Client: The target is the bacterial glycine cleavage system H protein: MSNKPEDLRYTKEHEWLKLDGESAYIGITEYAAEQLGDVVHVELPQPNDEFNKDEAFGVVESVKSVSDMYMPVSAKVIQSNESLLENAGIINEEPYNEGWIVKILITEPTELEDLMTHDQYKEFINDEL

The starting minibinder is: MTREERLEKRAIELLAKYKGRDPELDALYGEIREEVKATPEQQAMLAAVKAEADPEKKRAAFKAYTEAGFALMQKRYGERLERASELLKQ

Computed backbone of the complex, before any changes:
């Protein structure tokens, strides 16, 4: 997986989405991983689980905090990154690459229009400072 | 600092120091996670999440469930490490 941040779409909850045809990969941004600290555990959905946009699909836990992850677009889970069950710290080291969390089949493609571009996301996190 | 705050801080420090480096501590943390999930309080909170029809309330209830579970895990982890430390001093 070769991911450039400028090719991704983003949410206000700090998830990223990489399109792959009708499917997509989902993860959390470097900014979110830095705010959480060292990630030690994840709760992942099962294949064929379905989620509406903005519904919690999983949990990321660091040494100091816990955060829910929210589905960027309505989707059906194709697969979760089970490597994170053995080493959740991949999220800190490779948030845009090997630290992907779920692969999904997009069930409502028009919802992609609501997601931020990389430039919009950079402005969003700067304005929140 | 309250006793609870001291235990939580101790648990955070030990987890940060030993994450992925000590299989017995990793296993203990996993055991505590399962114990917390099995408590009546956590089970009741999860059941309330599943029963909630309003998406915004459901999302808030899930967040409360997740945060309460995490806090209880840190408390129990700290208590177990404190008990073990006392036994080693005998």
């Amino acid at each position: 997986m070769s991911n450039k941040p400028e090719d991704l779409r983003y949410t206000k909850e700090h998830e990223w989405l990489k399109l792959d045809g009708e499917s997509a990969y989902i993860g959390i941004t470097e900014y979110a991983a830095e705010q959480l600290g060292d990630v030690v555990h994840v709760e992942l959905p099962q294949p064929n689980d379905e989620f509406n946009k903005d519904e919690a699909f999983g949990v990321v836990e660091s040494v100091k905090s816990v955060s829910d992850m929210y589905m960027p677009v309505s989707a059906k889970v194709i697969q979760s990154n089970e490597s994170l069950l053995e080493n959740a710290g991949i999220i800190n080291e490779e948030p845009y690459n090997e630290g992907w969390i779920v692969k999904i089949l997009i069930t409502e493609p028009t919802e992609l229009e609501d997601l931020m571009t990389h430039d919009q996301y950079k402005e969003f996190i700067n304005d929140e400072l | 600092m309250t006793r609870e705050e001291r235990l939580e801080k101790r648990a955070i420090e030990l987890l940060a120091k030993y994450k992925g480096r000590d299989p017995e501590l990793d296993a203990l943390y996993g055991e505590i996670r399962e114990e917390v999930k099995a408590t009546p309080e956590q089970q009741a909170m999860l059941a309330a999440v599943k029963a909630e029809a309003d998406p915004e309330k459901k999302r808030a209830a899930f967040k409360a469930y997740t945060e309460a579970g995490f806090a209880l895990m840190q408390k129990r982890y700290g208590e177990r490490l404190e008990r073990a430390s006392e036994l080693l001093k005998q």

Consultant: All structures and outcomes here are computed, and none is confirmed by experiment.

Client: What does K37F, in the binder's second helix, do?

Consultant: Predicted binding is weaker. K37 forms a salt bridge with target E43, which an uncharged phenylalanine cannot replace. Binder T66 also loses its contact with target V66.

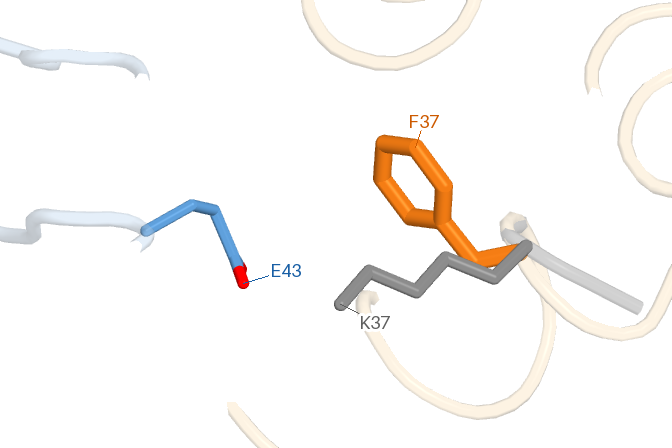
K37F beside target E43, with the old side chain gray, the new one orange and the target's residues blue. Throughout, dashed lines are the polar contacts of just the one model drawn; the text goes by what most predictions agree on, which may be fewer bonds.

Client: And K37R?

Consultant: It is predicted to be harmless, with no real gain, so K37 stays. Arginine keeps the bridge to target E43, suggesting that positive charge is what matters here.

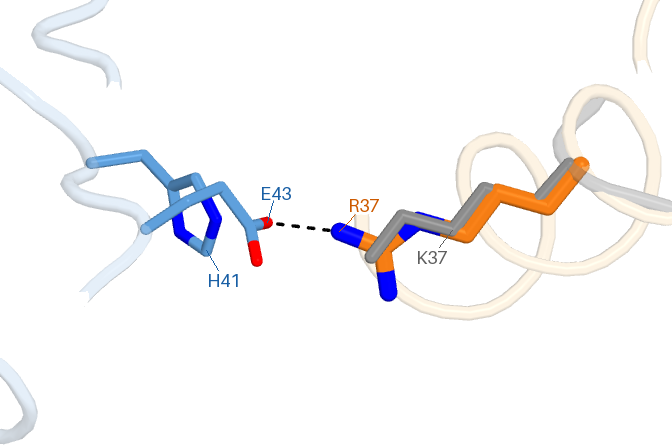
K37R with target H41 and E43.

Client: What about D22R, in the same helix?

Consultant: The modelled interface improves, and this mutant becomes the best design so far. Neither side chain holds a steady target contact, but binder Y29 now rests against target V40 and H41, and binder K58 against E55, while binder K19 leaves V40. A positive charge may better suit this acidic target.

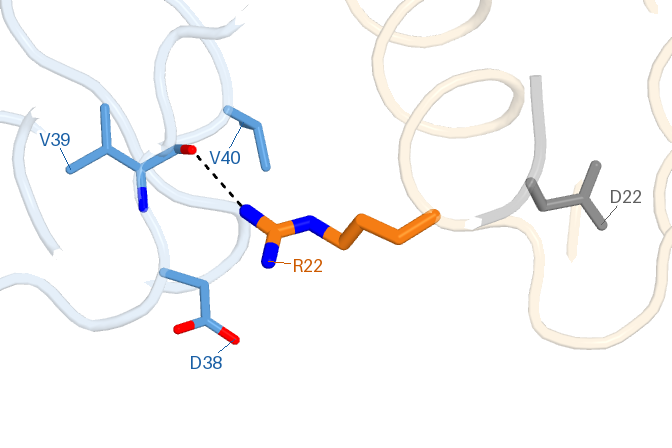
D22R with target D38, V39 and V40, the old binder laid onto the new pose.

Client: How does Y77R, in the fourth helix, fare?

Consultant: It is a large predicted loss. Y77 only grazes target V63, yet the mutant cannot be placed reliably on the target. So light a contact doesn't explain the drop.

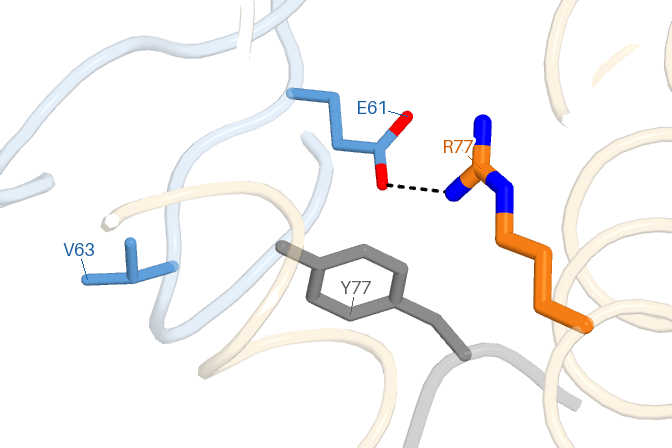
Y77R with target E61 and V63.

Client: And E34A in the second helix with F70M in the fourth?

Consultant: Predicted binding is far weaker, and no dependable arrangement emerges. E34 merely brushes target H41, whereas F70 lies against target E61 and V63 through V66. Losing that broad aromatic contact is the likelier cause, though neither substitution is isolated.

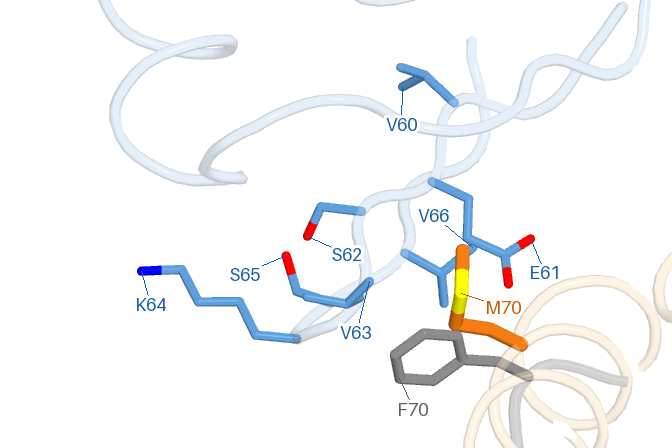
F70M laid onto the earlier design's pose, with target V60 through V66.

Client: What does P23K do, early in the second helix?

Consultant: Predicted binding is essentially unchanged. Neither proline nor lysine engages the target steadily, and P23 stays.

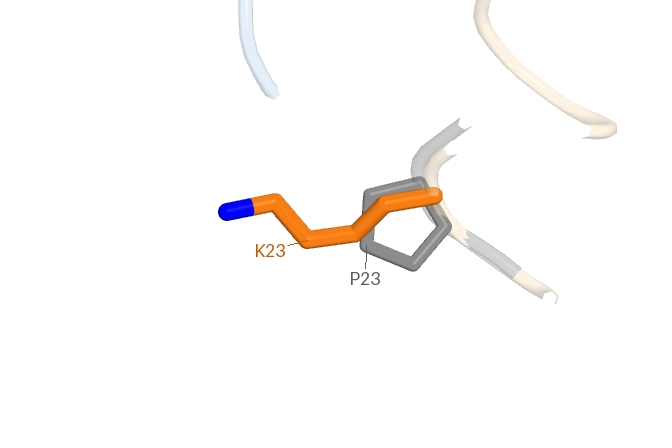
P23K, with no target residue close enough to draw.

Client: And K63H, in the fourth helix?

Consultant: It is predicted to be very harmful. K63 has a glancing contact with target D68, and histidine has no lasting one. Losing positive charge near that acid may matter, but the contacts hardly explain so large an effect.

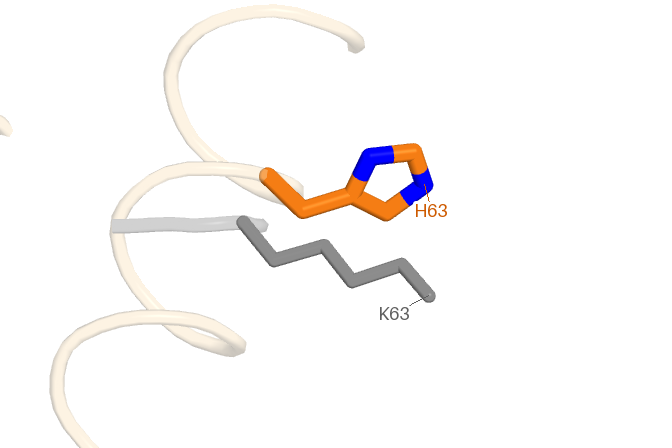
K63H, the old binder laid onto the new pose, with no target residue in drawing range.

Client: What about E34Y together with R59Y, in the fourth helix?

Consultant: The modelled interface deteriorates sharply, leaving the binder's placement uncertain. R59 forms a salt bridge with target E13, hydrogen bonds to the backbone of D54 and leans on Y70. Tyrosine probably cannot do all that, although E34Y may share the blame.

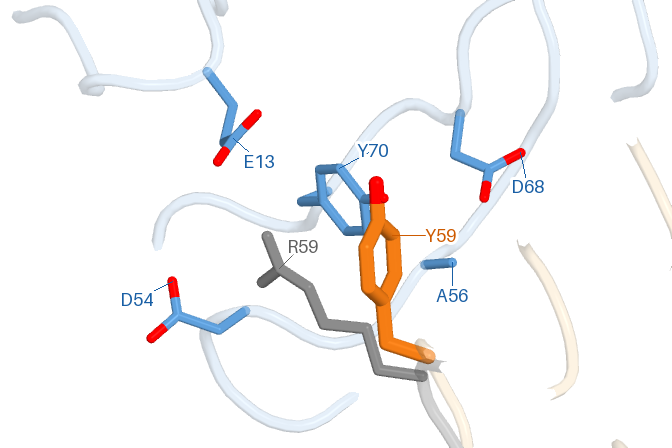
R59Y laid onto the earlier design's pose, with target E13, D54, A56, D68 and Y70.

Client: And G30L with E34D, both in the second helix?

Consultant: The pair is predicted to impair binding. Leucine meets target H41 more fully than glycine, while the shorter aspartate no longer reaches it. Binder R33 gains a hydrogen bond to H41 and binder K19 regains V40, but binder K58 loses target E55 and binder Y65 loses E43. Those losses seem to outweigh the gains.

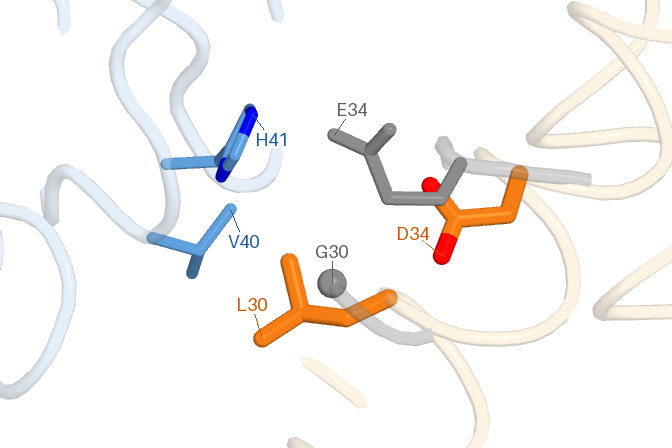
G30L and E34D with target V40 and H41.

Client: What about G30P alone?

Consultant: That is a predicted loss. The faint contact with target H41 goes, and binder Y65 stops nestling against target E43. Proline lacks a backbone hydrogen bond donor and may distort the helix.

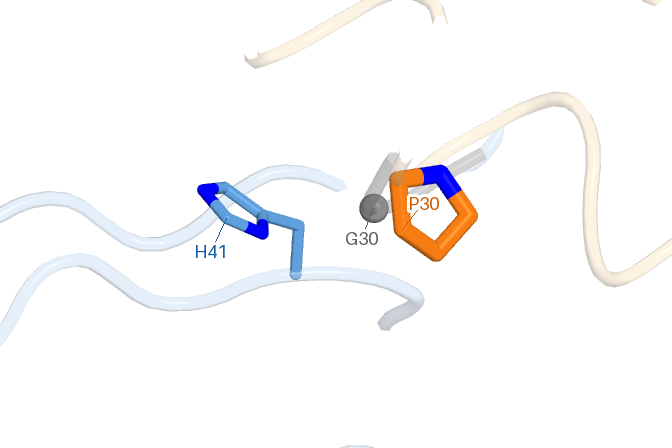
G30P with target H41.

Client: How do R33Q in the second helix and Q74E in the fourth fare?

Consultant: Predicted binding is much weaker, with no trustworthy placement. R33 lies against target H41 and forms a salt bridge with E61, which neutral glutamine cannot do. Q74 only skims target V63, but glutamate there brings another negative charge toward an acidic surface. Either could contribute.

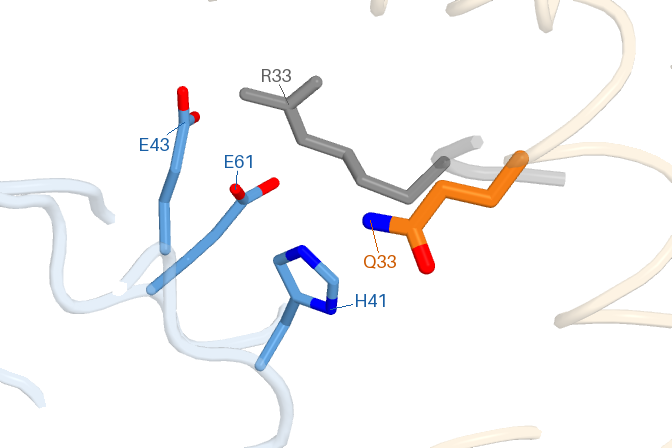
R33Q laid onto the earlier design's pose, with target H41, E43 and E61.

Client: And K58R with Y65E, in the fourth helix?

Consultant: They are predicted to impair binding severely. Y65 sits against target E43 and hydrogen bonds to it, whereas glutamate makes no steady contact and may be repelled. R58 keeps only a trace of lysine's contact with target E55, and binder Y29 loses H41.

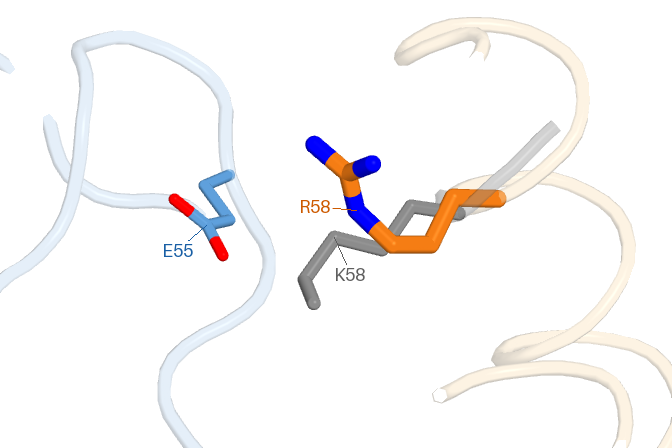
K58R with target E55.

Client: What about F62K with Y77R, in that same helix?

Consultant: This is a predicted gain, and both join D22R in the best design so far. F62's contacts with target A56, V59 and D68 give way to a salt bridge from K62 to D68, while R77 pairs with target E61. The binder shifts: its I12 and A16 reach target V63 and its L15 reaches V40, while its Y29 loses V40, H41 and the hydrogen bond to E61. Since Y77R alone is a large predicted loss, its effect appears to depend on context. No mutant isolates F62K.

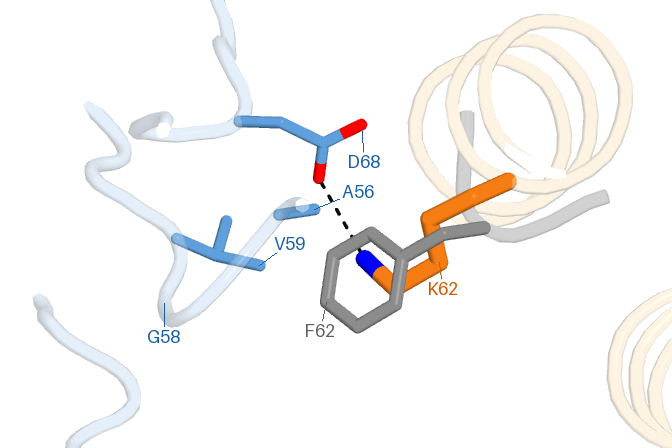
F62K with target A56, G58, V59 and D68.

Client: And A16E, in the first helix, with R59Y?

Consultant: The modelled interface deteriorates badly, and the binder has no clear position. Glutamate puts a charge where alanine meets the target's nonpolar V63, and tyrosine removes the arginine linking target E13, D54 and Y70. Both mutants containing R59Y fare poorly, which implicates it without isolating it.

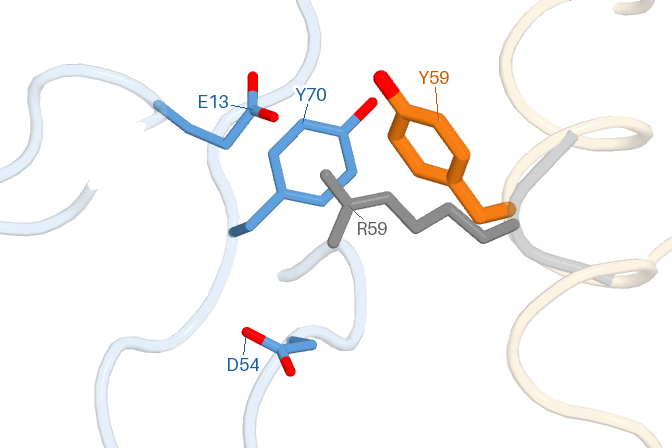
R59Y laid onto the earlier design's pose, with target E13, D54 and Y70.

Client: What does I12R, in the first helix, do alongside P23K?

Consultant: Predicted binding is weaker. Arginine gives up isoleucine's hydrophobic contact with target V63. Binder A16 loses V63 too, and binder L15 and K19 lose target V40. I12R is the likelier cause, since P23K alone is neutral in an earlier design.

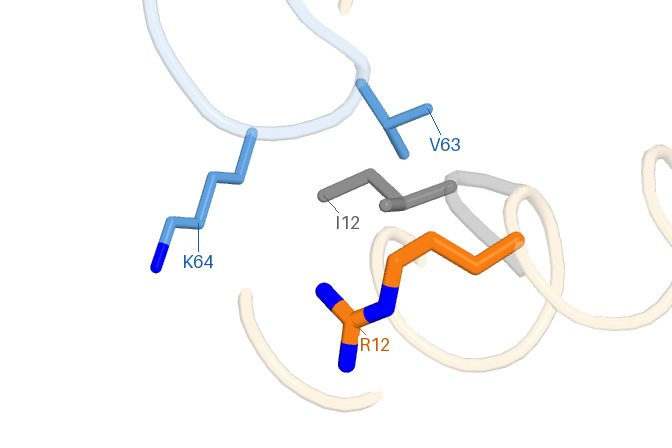
I12R with target V63 and K64, the old binder laid onto the new pose.

Client: And K17N, also in the first helix, with P23K?

Consultant: The pair is predicted to be harmful. Neither position has a steady target contact before or after, yet binder L15 and K19 come away from target V40. The effect may be indirect, perhaps because asparagine favors helices less than lysine does.

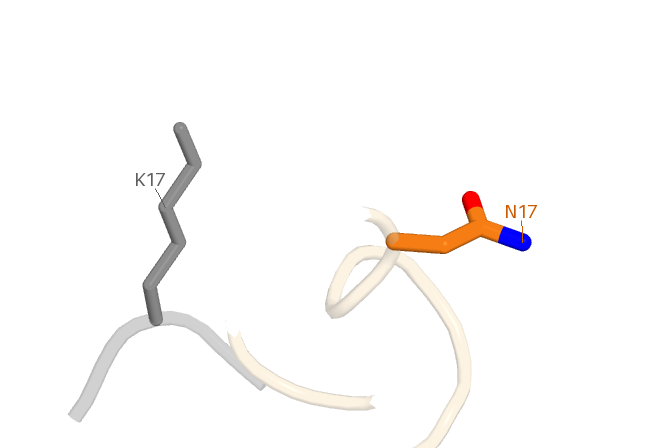
K17N, the old binder laid onto the new pose, with no target residue near enough to draw.

Client: What about E8Q in the first helix with R80F in the fourth?

Consultant: Predicted binding is stronger, making this the best design so far. Unlike E8, Q8 settles against target V63 and K64, while position 80 has no steady contact either way. The binder shifts, bringing its A11 onto target V63, and its R22 forms a salt bridge with target D38 and a hydrogen bond to the backbone of V39. In exchange, binder A16 loses V63, binder K19 loses V40 and binder R77 loses its bridge to E61. The credit belongs to the pair.

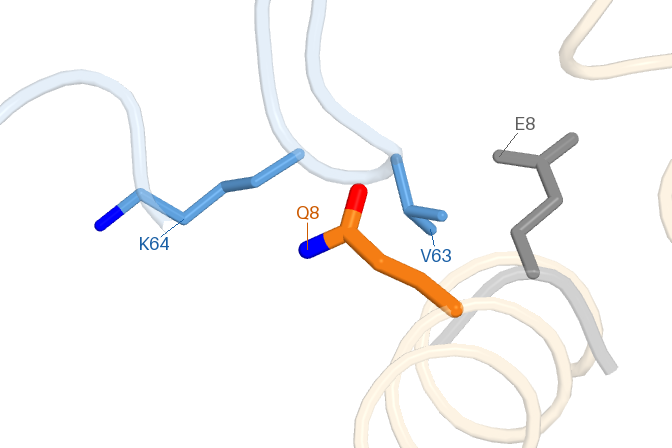
E8Q with target V63 and K64, the old binder laid onto the new pose.

Client: And F70W, in the fourth helix?

Consultant: It is a large predicted loss, so F70 stays. Tryptophan keeps target E61, K64, S65 and V66 but misses V63, and binder R33 no longer presses against E61. The larger ring probably fits this surface less well.

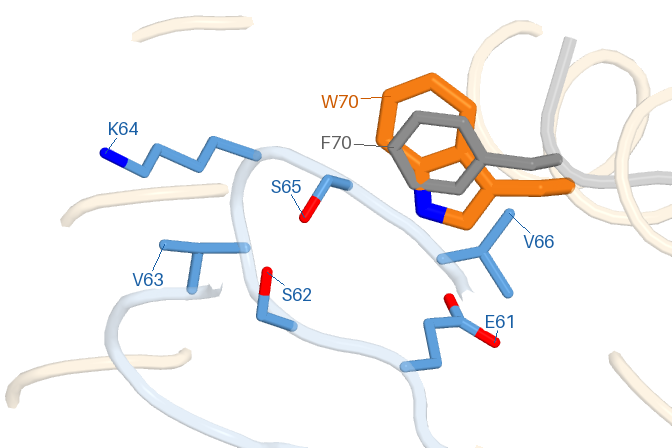
F70W with target E61 through V66.

Client: Which design is best overall?

Consultant: The one carrying E8Q, D22R, F62K, Y77R and R80F. Its interface is confidently modelled, and its predicted binding is far stronger than the starting design's: MTREERLQKRAIELLAKYKGRRPELDALYGEIREEVKATPEQQAMLAAVKAEADPEKKRAAKKAYTEAGFALMQKRRGEFLERASELLKQ

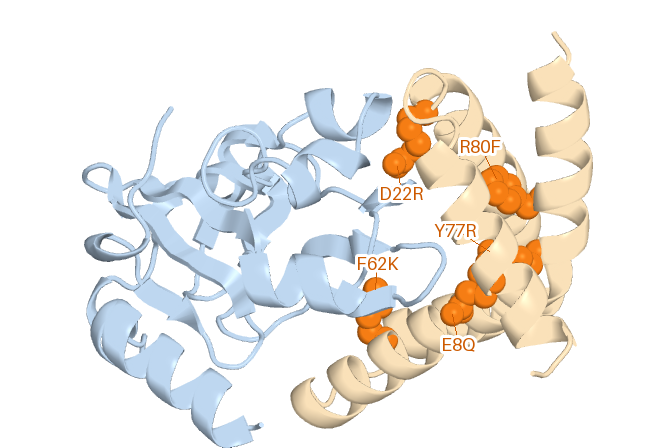
The whole final complex, target pale blue and binder pale orange, with side chains that differ from the start as orange spheres.

Client: What does this target want from a binder?

Consultant: The predictions favor positive side chains facing its acids: binder R22 at target D38, R33 at E61, lysine or arginine at position 37 for E43, R59 at E13, and K62 at D68.

They also favor a close fit around the target's valines. Binder F70 covers the stretch from target V63 to V66, with binder Q8, A11, I12 and R77 gathered around V63 and R77 hydrogen bonding to its backbone. Binder L15, D26 and Y29 cover target V40, while binder Y29 and T66 hydrogen bond to target E61 and D68, respectively.

On the binder, they argue against phenylalanine at 37, histidine at 63, proline at 30 and tryptophan at 70. Less certainly, because those substitutions come in pairs, they disfavor replacing R33 or R59, putting a charge at 12 or 16, and putting an acid at 65. Even added positive charge depends on its setting, as Y77R shows.